Single side-chain changes in a minibinder against a CBS domain-containing protein

The target was a CBS domain-containing protein from Rhodospirillales.

Target sequence: MTVVSEVLNRKGHNVASILPSESIRTAARTLTDRRIGALVVCDRRGRLAGILSERDIVRAVAMHGADALDMPVEDLMTRQVKTCRPEDTIKDLMQMMTLRRHRHVPVCNEAGDLAGVISIGDAVKARLDEQAHEVAVLKDLALVR

Starting binder sequence: ESELERFFRLFRRLLESLERSGAPSEEVDDQFWAFLDAFLRLSEDDQREVAREFAELGFDFSDFDRVDQ

Predicted structure:
Amino acid sequence: MTVVSEVLNRKGHNVASILPSESIRTAARTLTDRRIGALVVCDRRGRLAGILSERDIVRAVAMHGADALDMPVEDLMTRQVKTCRPEDTIKDLMQMMTLRRHRHVPVCNEAGDLAGVISIGDAVKARLDEQAHEVAVLKDLALVR
Amino acid sequence: ESELERFFRLFRRLLESLERSGAPSEEVDDQFWAFLDAFLRLSEDDQREVAREFAELGFDFSDFDRVDQ
């Protein structure tokens, strides 16, 4: 069974992230520059603190006007984030991502440190590769017999 | 309709939608999630056979990675 850590090792550990103390203005620029819809919020120790989405920023501007741009990310971020662990199987992760329609899931170790992010494309590719390899192995065993 | 027939029907719909738009949209997004759900409903044997066929085709799912909630 392919595990999350194996996928991270192949794809790299790059995560678009931002500190809780940084401004919404900086967050909006980062989202735009990287063409993404959400940022992982990590504290100075590298611990996952939350997620901030484009929708969170839009809502903040609707409520606070231009003053929203100077607010810190921590005031607007979602703190209850569904995560996975490096030892979780890709099979189970893909199932959870599909059920909840999550395109990205942060990977955190037992200490709460952010280890990376798995995308739905990463999960599906890894799962399909795993299952295709299983067919090849089973066919080889049948031929030996 | 069997689960396997449903899966291929949803896969066909997804492909047709991708051709229309040229890039993922909200409609394509809904069809993508339905397609994945259909895959997960297949038996393990059917999943393995579909996976083998997709590996031979080189189908790329990275187009659906854009984060937008």
């Amino acid at each position: 069974m392919t595990v999350v850590s194996e996928v991270l090792n192949r794809k790299g550990h790059n995560v678009a992230s931002i500190l809780p103390s940084e401004s919404i203005r900086t967050a909006a620029r980062t989202l735009t520059d990287r063409r993404i819809g959400a940022l992982v919020v990590c504290d100075r120790r590298g611990r996952l603190a939350g997620i901030l989405s484009e929708r969170d920023i839009v809502r903040a501007v609707a409520m606070h006007g231009a003053d929203a741009l100077d607010m810190p990310v921590e005031d607007l971020m979602t703190r209850q984030v569904k995560t996975c662990r490096p030892e979780d199987t890709i099979k189970d992760l893909m199932q959870m991502m599909t059920l909840r329609r999550h395109r990205h899931v942060p990977v955190c170790n037992e200490a709460g440190d952010l280890a990376g992010v798995i995308s739905i494309g990463d999960a599906v590719k890894a799962r399909l590769d795993e299952q295709a390899h299983e067919v090849a192995v089973l066919k080889d065993l049948a031929l030996v017999r | 309709e069997s689960e396997l027939e449903r899966f291929f029907r949803l896969f066909r719909r997804l492909l047709e939608s991708l051709e229309r738009s040229g890039a993922p949209s909200e409609e394509v997004d809904d069809q993508f999630w339905a397609f994945l759900d259909a895959f997960l409903r297949l038996s393990e044997d059917d999943q393995r056979e579909v996976a083998r066929e997709f590996a031979e085709l080189g189908f790329d799912f990275s187009d659906f990675d854009r984060v937008d909630q």

All structures and effects on binding described here were computed, and are best read as plausible estimates rather than measurements.

The first design carried D30R, in the binder's second helix, where Asp30 had formed a salt bridge with target Arg101. With D30R in place, predicted binding fell. Arg30 found no lasting partner, the binder shifted, and its Arg48 lost contact with target Val135. Reversing the charge probably turned attraction to an arginine-rich target loop into repulsion.

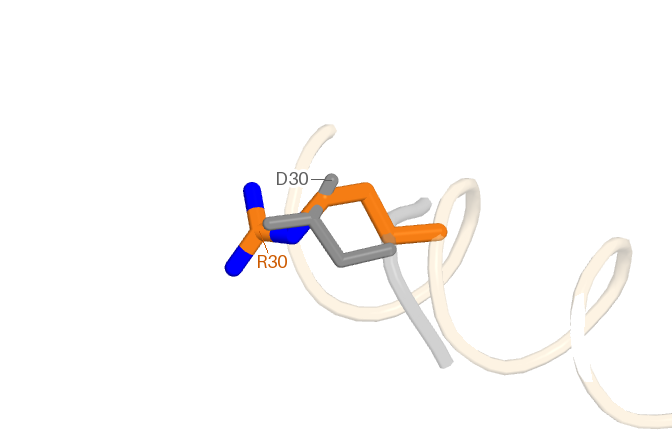
D30R, with the old binder laid onto the new pose and no target residue near enough to draw; close-ups show the old side chain in gray, the new in orange and target residues in blue. Each close-up shows one of several predicted models, with close polar atoms joined by dashes; the discussion ignores those that don't recur across predictions.

F61Y added a hydroxyl to Phe61, which lay in the binder's fourth helix against target Val124 and Leu128. Were the binder to take on F61Y, the expected result would be essentially no change in binding. Tyr61 kept both contacts and also reached target Gly121 and Lys125, while binder Asp65 stopped resting against target Ser119. The retained ring seemed to do much the same job, and the starting binder remained the parent.

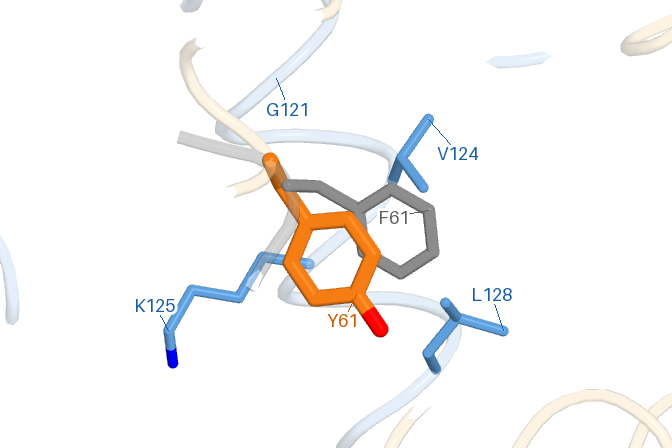
F61Y, with target Gly121, Val124, Lys125 and Leu128.

R66Q replaced a fourth-helix arginine that had leaned against target Arg35. All told, the R66Q variant was predicted to bind more weakly. Gln66 made no persistent contact with the target. Although the change removed a pairing of like charges, the shorter side chain may have been unable to span the gap.

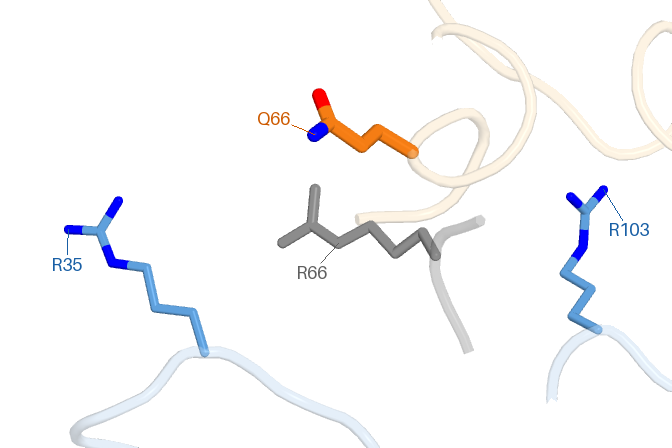
R66Q, with target Arg35 and Arg103.

D37L put a hydrophobic side chain in the second helix, where Asp37 had only grazed target Thr98. With D37L in place, predicted binding dropped sharply. The variant could not be placed reliably on the target. So faint an original contact did not explain the loss, although a carboxylate may suit the positively charged neighborhood better than leucine.

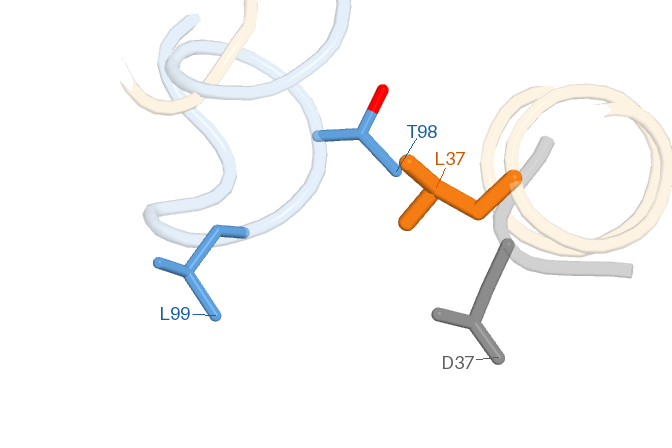
D37L, with the variant laid onto the parent's pose, beside target Thr98 and Leu99.

L36I substituted an isomer for Leu36, a second-helix residue nestled against target Ile120 and Val124. Were the binder to take on L36I, the predicted result would be a large loss of binding. Ile36 met target Thr98 in place of those two residues, and binder Leu40 lost its own contact with Thr98. Isoleucine branches closer to the backbone, and its shape probably fitted this hydrophobic patch poorly.

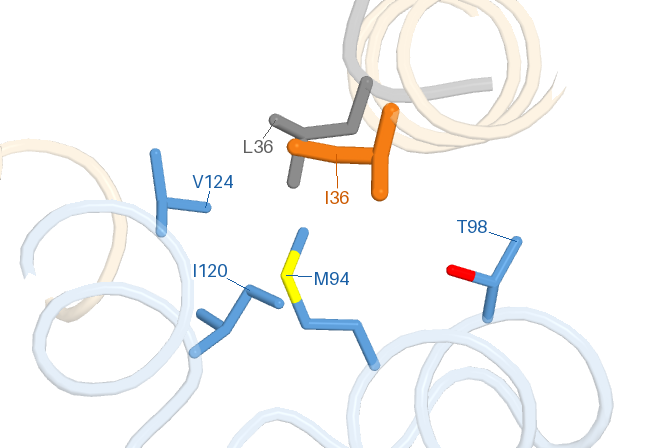
L36I, with target Met94, Thr98, Ile120 and Val124.

F39I removed the ring of Phe39, which extended from the second helix to target Met94 and Leu128. All told, the F39I variant bound more weakly in the prediction. Ile39 only brushed Met94 and no longer reached Leu128, and the hydrogen bond from binder Gln47 to target Gln131 disappeared. A smaller side chain apparently could not bridge the two target helices.

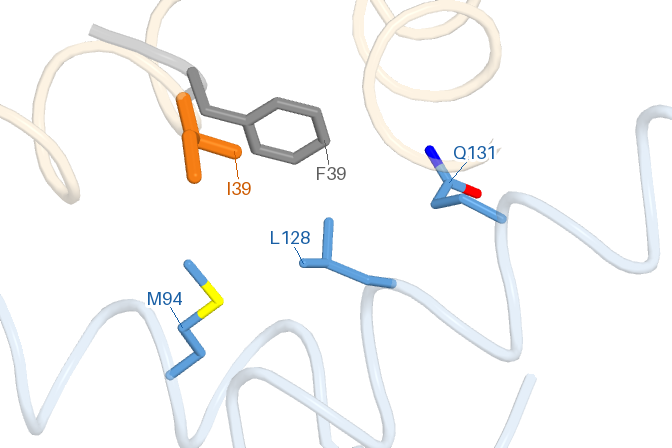
F39I, with target Met94, Leu128 and Gln131.

L36Q placed a polar amide where binder Leu36 had covered target Ile120 and Val124. With L36Q in place, computed binding declined, though less steeply than with isoleucine. The binder adopted a different pose, in which Gln36 made only a glancing contact with target Thr98. Both replacements gave up the same hydrophobic partners, suggesting that the site needed leucine's shape as well as its nonpolar character.

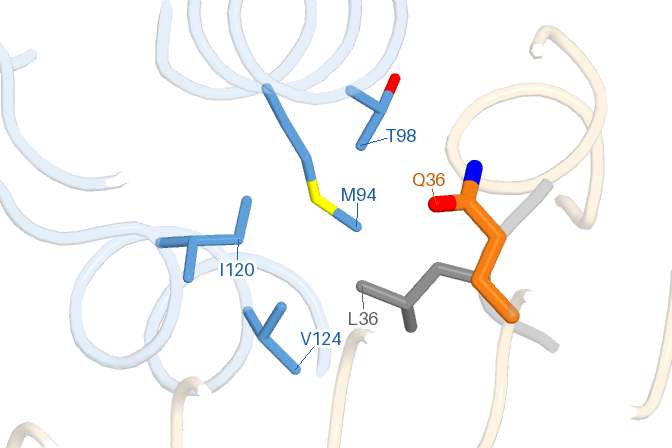
L36Q, with target Met94, Thr98, Ile120 and Val124.

R48Y altered the binder's third helix, where Arg48 had formed a salt bridge with target Glu134 and lain along Val135. Were the binder to take on R48Y, a large loss of binding would be expected. No dependable arrangement of the complex emerged. Arginine offers a flexible nonpolar stem and a charged tip, and a rigid, neutral ring presumably could not serve both partners.

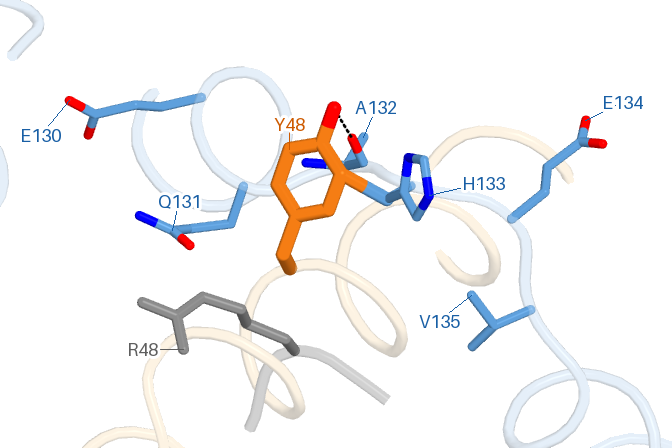
R48Y, with the target stretch from Glu130 to Val135.

F32L shortened Phe32, a second-helix residue that had rested against target Ile120. All told, the F32L variant was predicted to bind more strongly, and it became the parent. Leu32 itself only skimmed target Ile120 and Arg103. Elsewhere, binder Leu36 gained contact with target Thr98 and binder Phe61 with target Lys125, while the salt bridge to target Arg101 passed from binder Asp30 to Asp37. The smaller side chain may have let its neighbors settle more favorably.

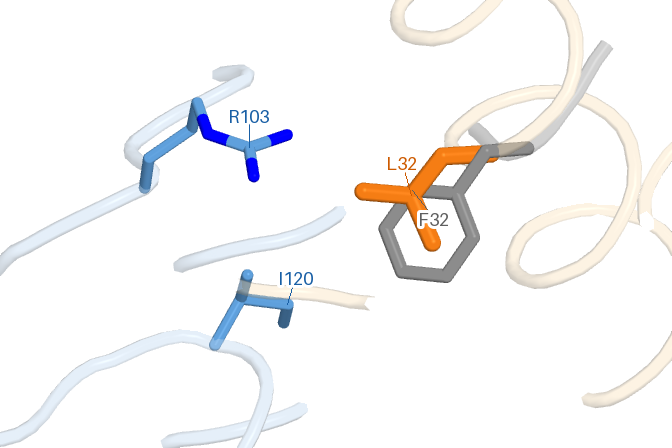
F32L, with target Arg103 and Ile120.

D37I, made on the F32L parent, replaced the aspartate that now paired with target Arg101. With D37I in place, predicted binding fell steeply. Ile37 scarcely reached target Thr98, the pose moved, and binder Leu36 and Arg52 lost their contacts with target Val124 and Val135, respectively. The missing salt bridge probably contributed, but leucine had also fared badly before that bridge appeared, suggesting a broader preference for an acidic or polar residue here.

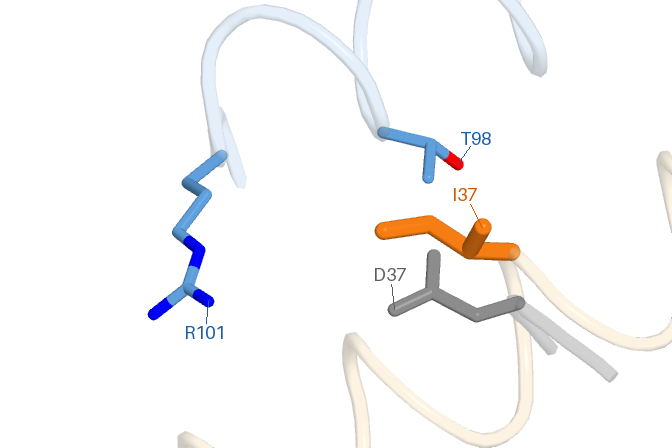
D37I, with target Thr98 and Arg101.

A51S added a hydroxyl to Ala51, whose methyl group projected from the third helix among target Leu128, Gln131 and Ala132. Were the binder to take on A51S, the modelled result would be much weaker binding. The binder shifted, Ser51 held no consistent contact, and binder Arg48 parted from target Glu134 and Val135. Burying a polar group at such a close approach between helices was probably costly.

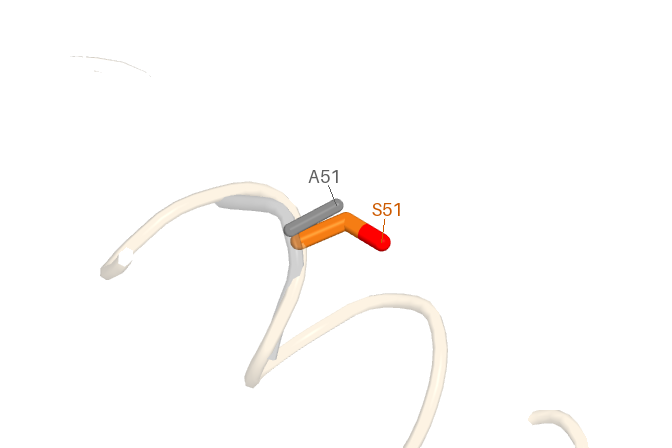
A51S, with the old binder laid onto the new pose and no target residue near enough to draw.

A51I put a larger hydrophobic group at the same binder position, facing target Leu128, Gln131 and Ala132. All told, the A51I variant was predicted to bind far more weakly. Its position on the target was uncertain. Taken with the serine result, this suggested that the space favored a side chain that was both nonpolar and very small.

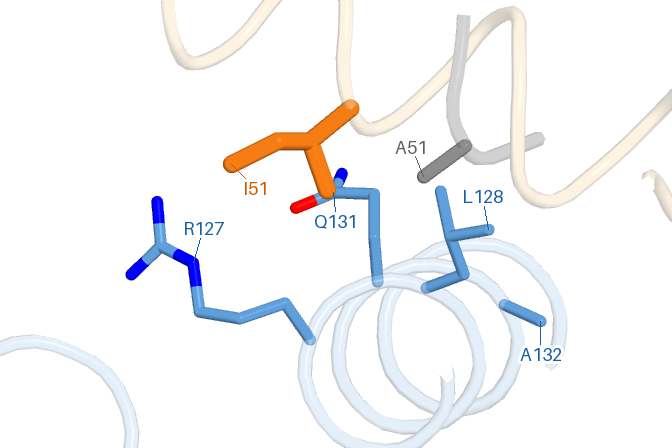
A51I, with target Arg127, Leu128, Gln131 and Ala132.

F39T exchanged the binder ring that spanned target Met94 and Leu128 for a small polar side chain. With F39T in place, expected binding dropped greatly. The prediction settled on no trustworthy pose. Threonine has less bulk and less nonpolar surface than isoleucine, which could explain the heavier loss, although the two were tested on different parents.

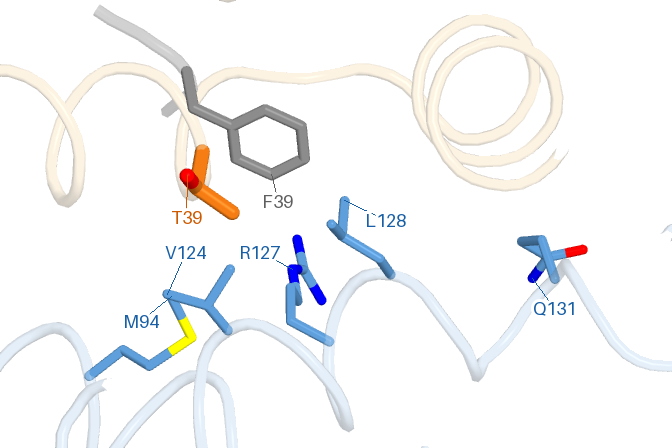
F39T, with target Met94, Val124, Arg127, Leu128 and Gln131.

F61Y was then made on the F32L parent, in which binder Phe61 touched target Val124, Lys125 and Leu128. Were this binder to take on F61Y, the predicted result would be an improvement in binding, and F32L/F61Y accordingly became the parent. Tyr61 preserved those contacts and added target Gly121. It had the same partners when its effect on the starting binder was neutral, so contacts alone did not explain the gain; F32L may have subtly changed how the ring was seated.

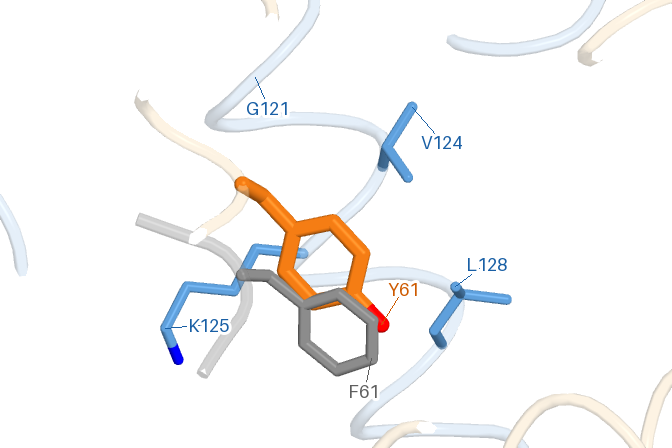
F61Y on the F32L parent, with target Gly121, Val124, Lys125 and Leu128.

D68G removed the side chain of Asp68, near the binder's C terminus, which in this parent lay against target Arg103 and formed a salt bridge with it. All told, the D68G variant was predicted to bind about as well as the parent, which was kept. Gly68 retained only a marginal contact with Arg103, and binder Trp33 lost touch with target Met97. The bridge may have been dispensable because binder Asp29 also paired with Arg103 in the parent.

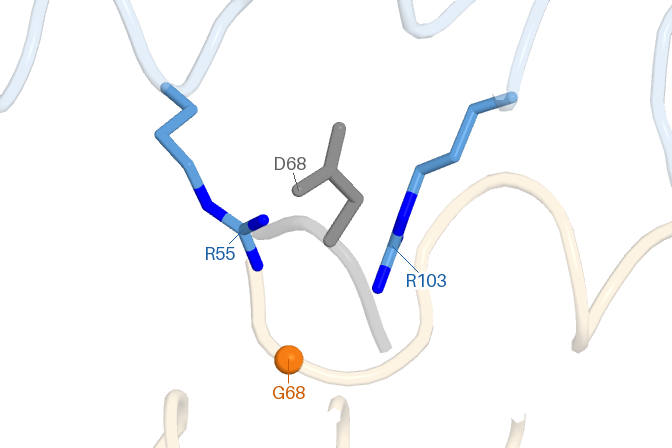
D68G, with the old binder laid onto the new pose, beside target Arg55 and Arg103.

A51K introduced a long, positively charged side chain where binder Ala51 met target Leu128, Gln131 and Ala132. With A51K in place, predicted binding fell markedly. No reliable complex was obtained. Lysine probably combined the drawbacks of serine and isoleucine, bringing both polarity and bulk into a space suited to a methyl group.

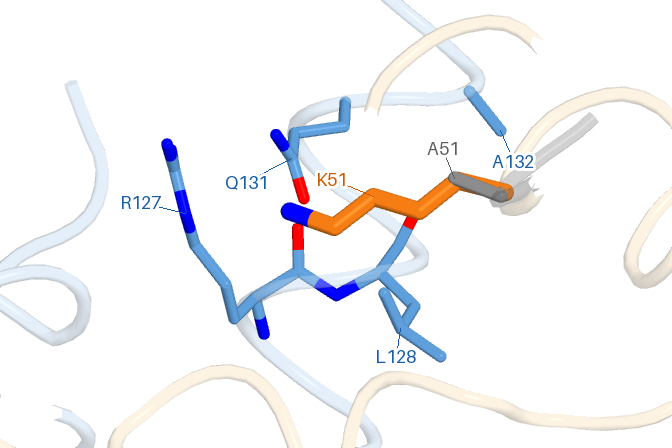
A51K, with the variant laid onto the parent's pose, beside target Arg127, Leu128, Gln131 and Ala132.

The best design overall was F32L/F61Y. It was predicted to bind far better than the starting binder, and its interface was modelled with confidence.

Final binder sequence: ESELERFFRLFRRLLESLERSGAPSEEVDDQLWAFLDAFLRLSEDDQREVAREFAELGFDYSDFDRVDQ

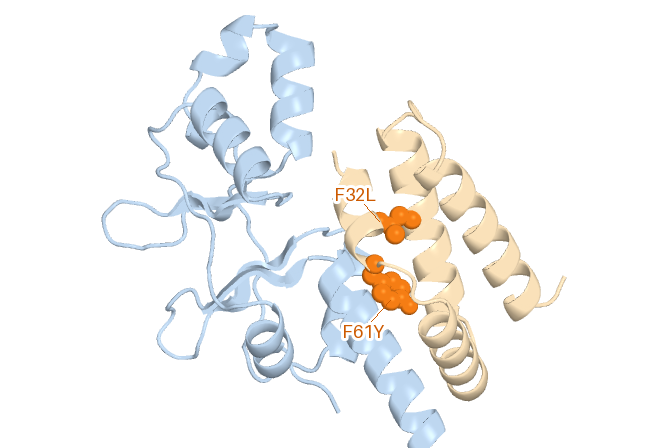
The whole final complex, with the target in pale blue, the binder in pale orange, and the side chains changed by F32L/F61Y as orange spheres.

The predictions favored a closely fitted hydrophobic center on the binder: leucine at 36 against target Thr98, Ile120 and Val124, a large ring at 39 across target Met94 and Leu128, and alanine at 51 among target Leu128, Gln131 and Ala132. Leucine was preferred to phenylalanine at 32, and in its presence tyrosine was preferred at 61. Binder Trp33 lay against target Met97, Thr98, Ile120 and the loop from Arg101 to Arg103, but was never varied.

Around this center, the predictions favored complementary charges, with binder Asp37 facing target Arg101 and binder Arg48 facing target Glu134. Aspartate also outperformed arginine at 30, and arginine outperformed glutamine at 66, whereas the side chain at 68 appeared expendable. They disfavored added bulk or polarity at 51, isoleucine or glutamine at 36, smaller side chains at 39, hydrophobic residues at 37, and tyrosine at 48.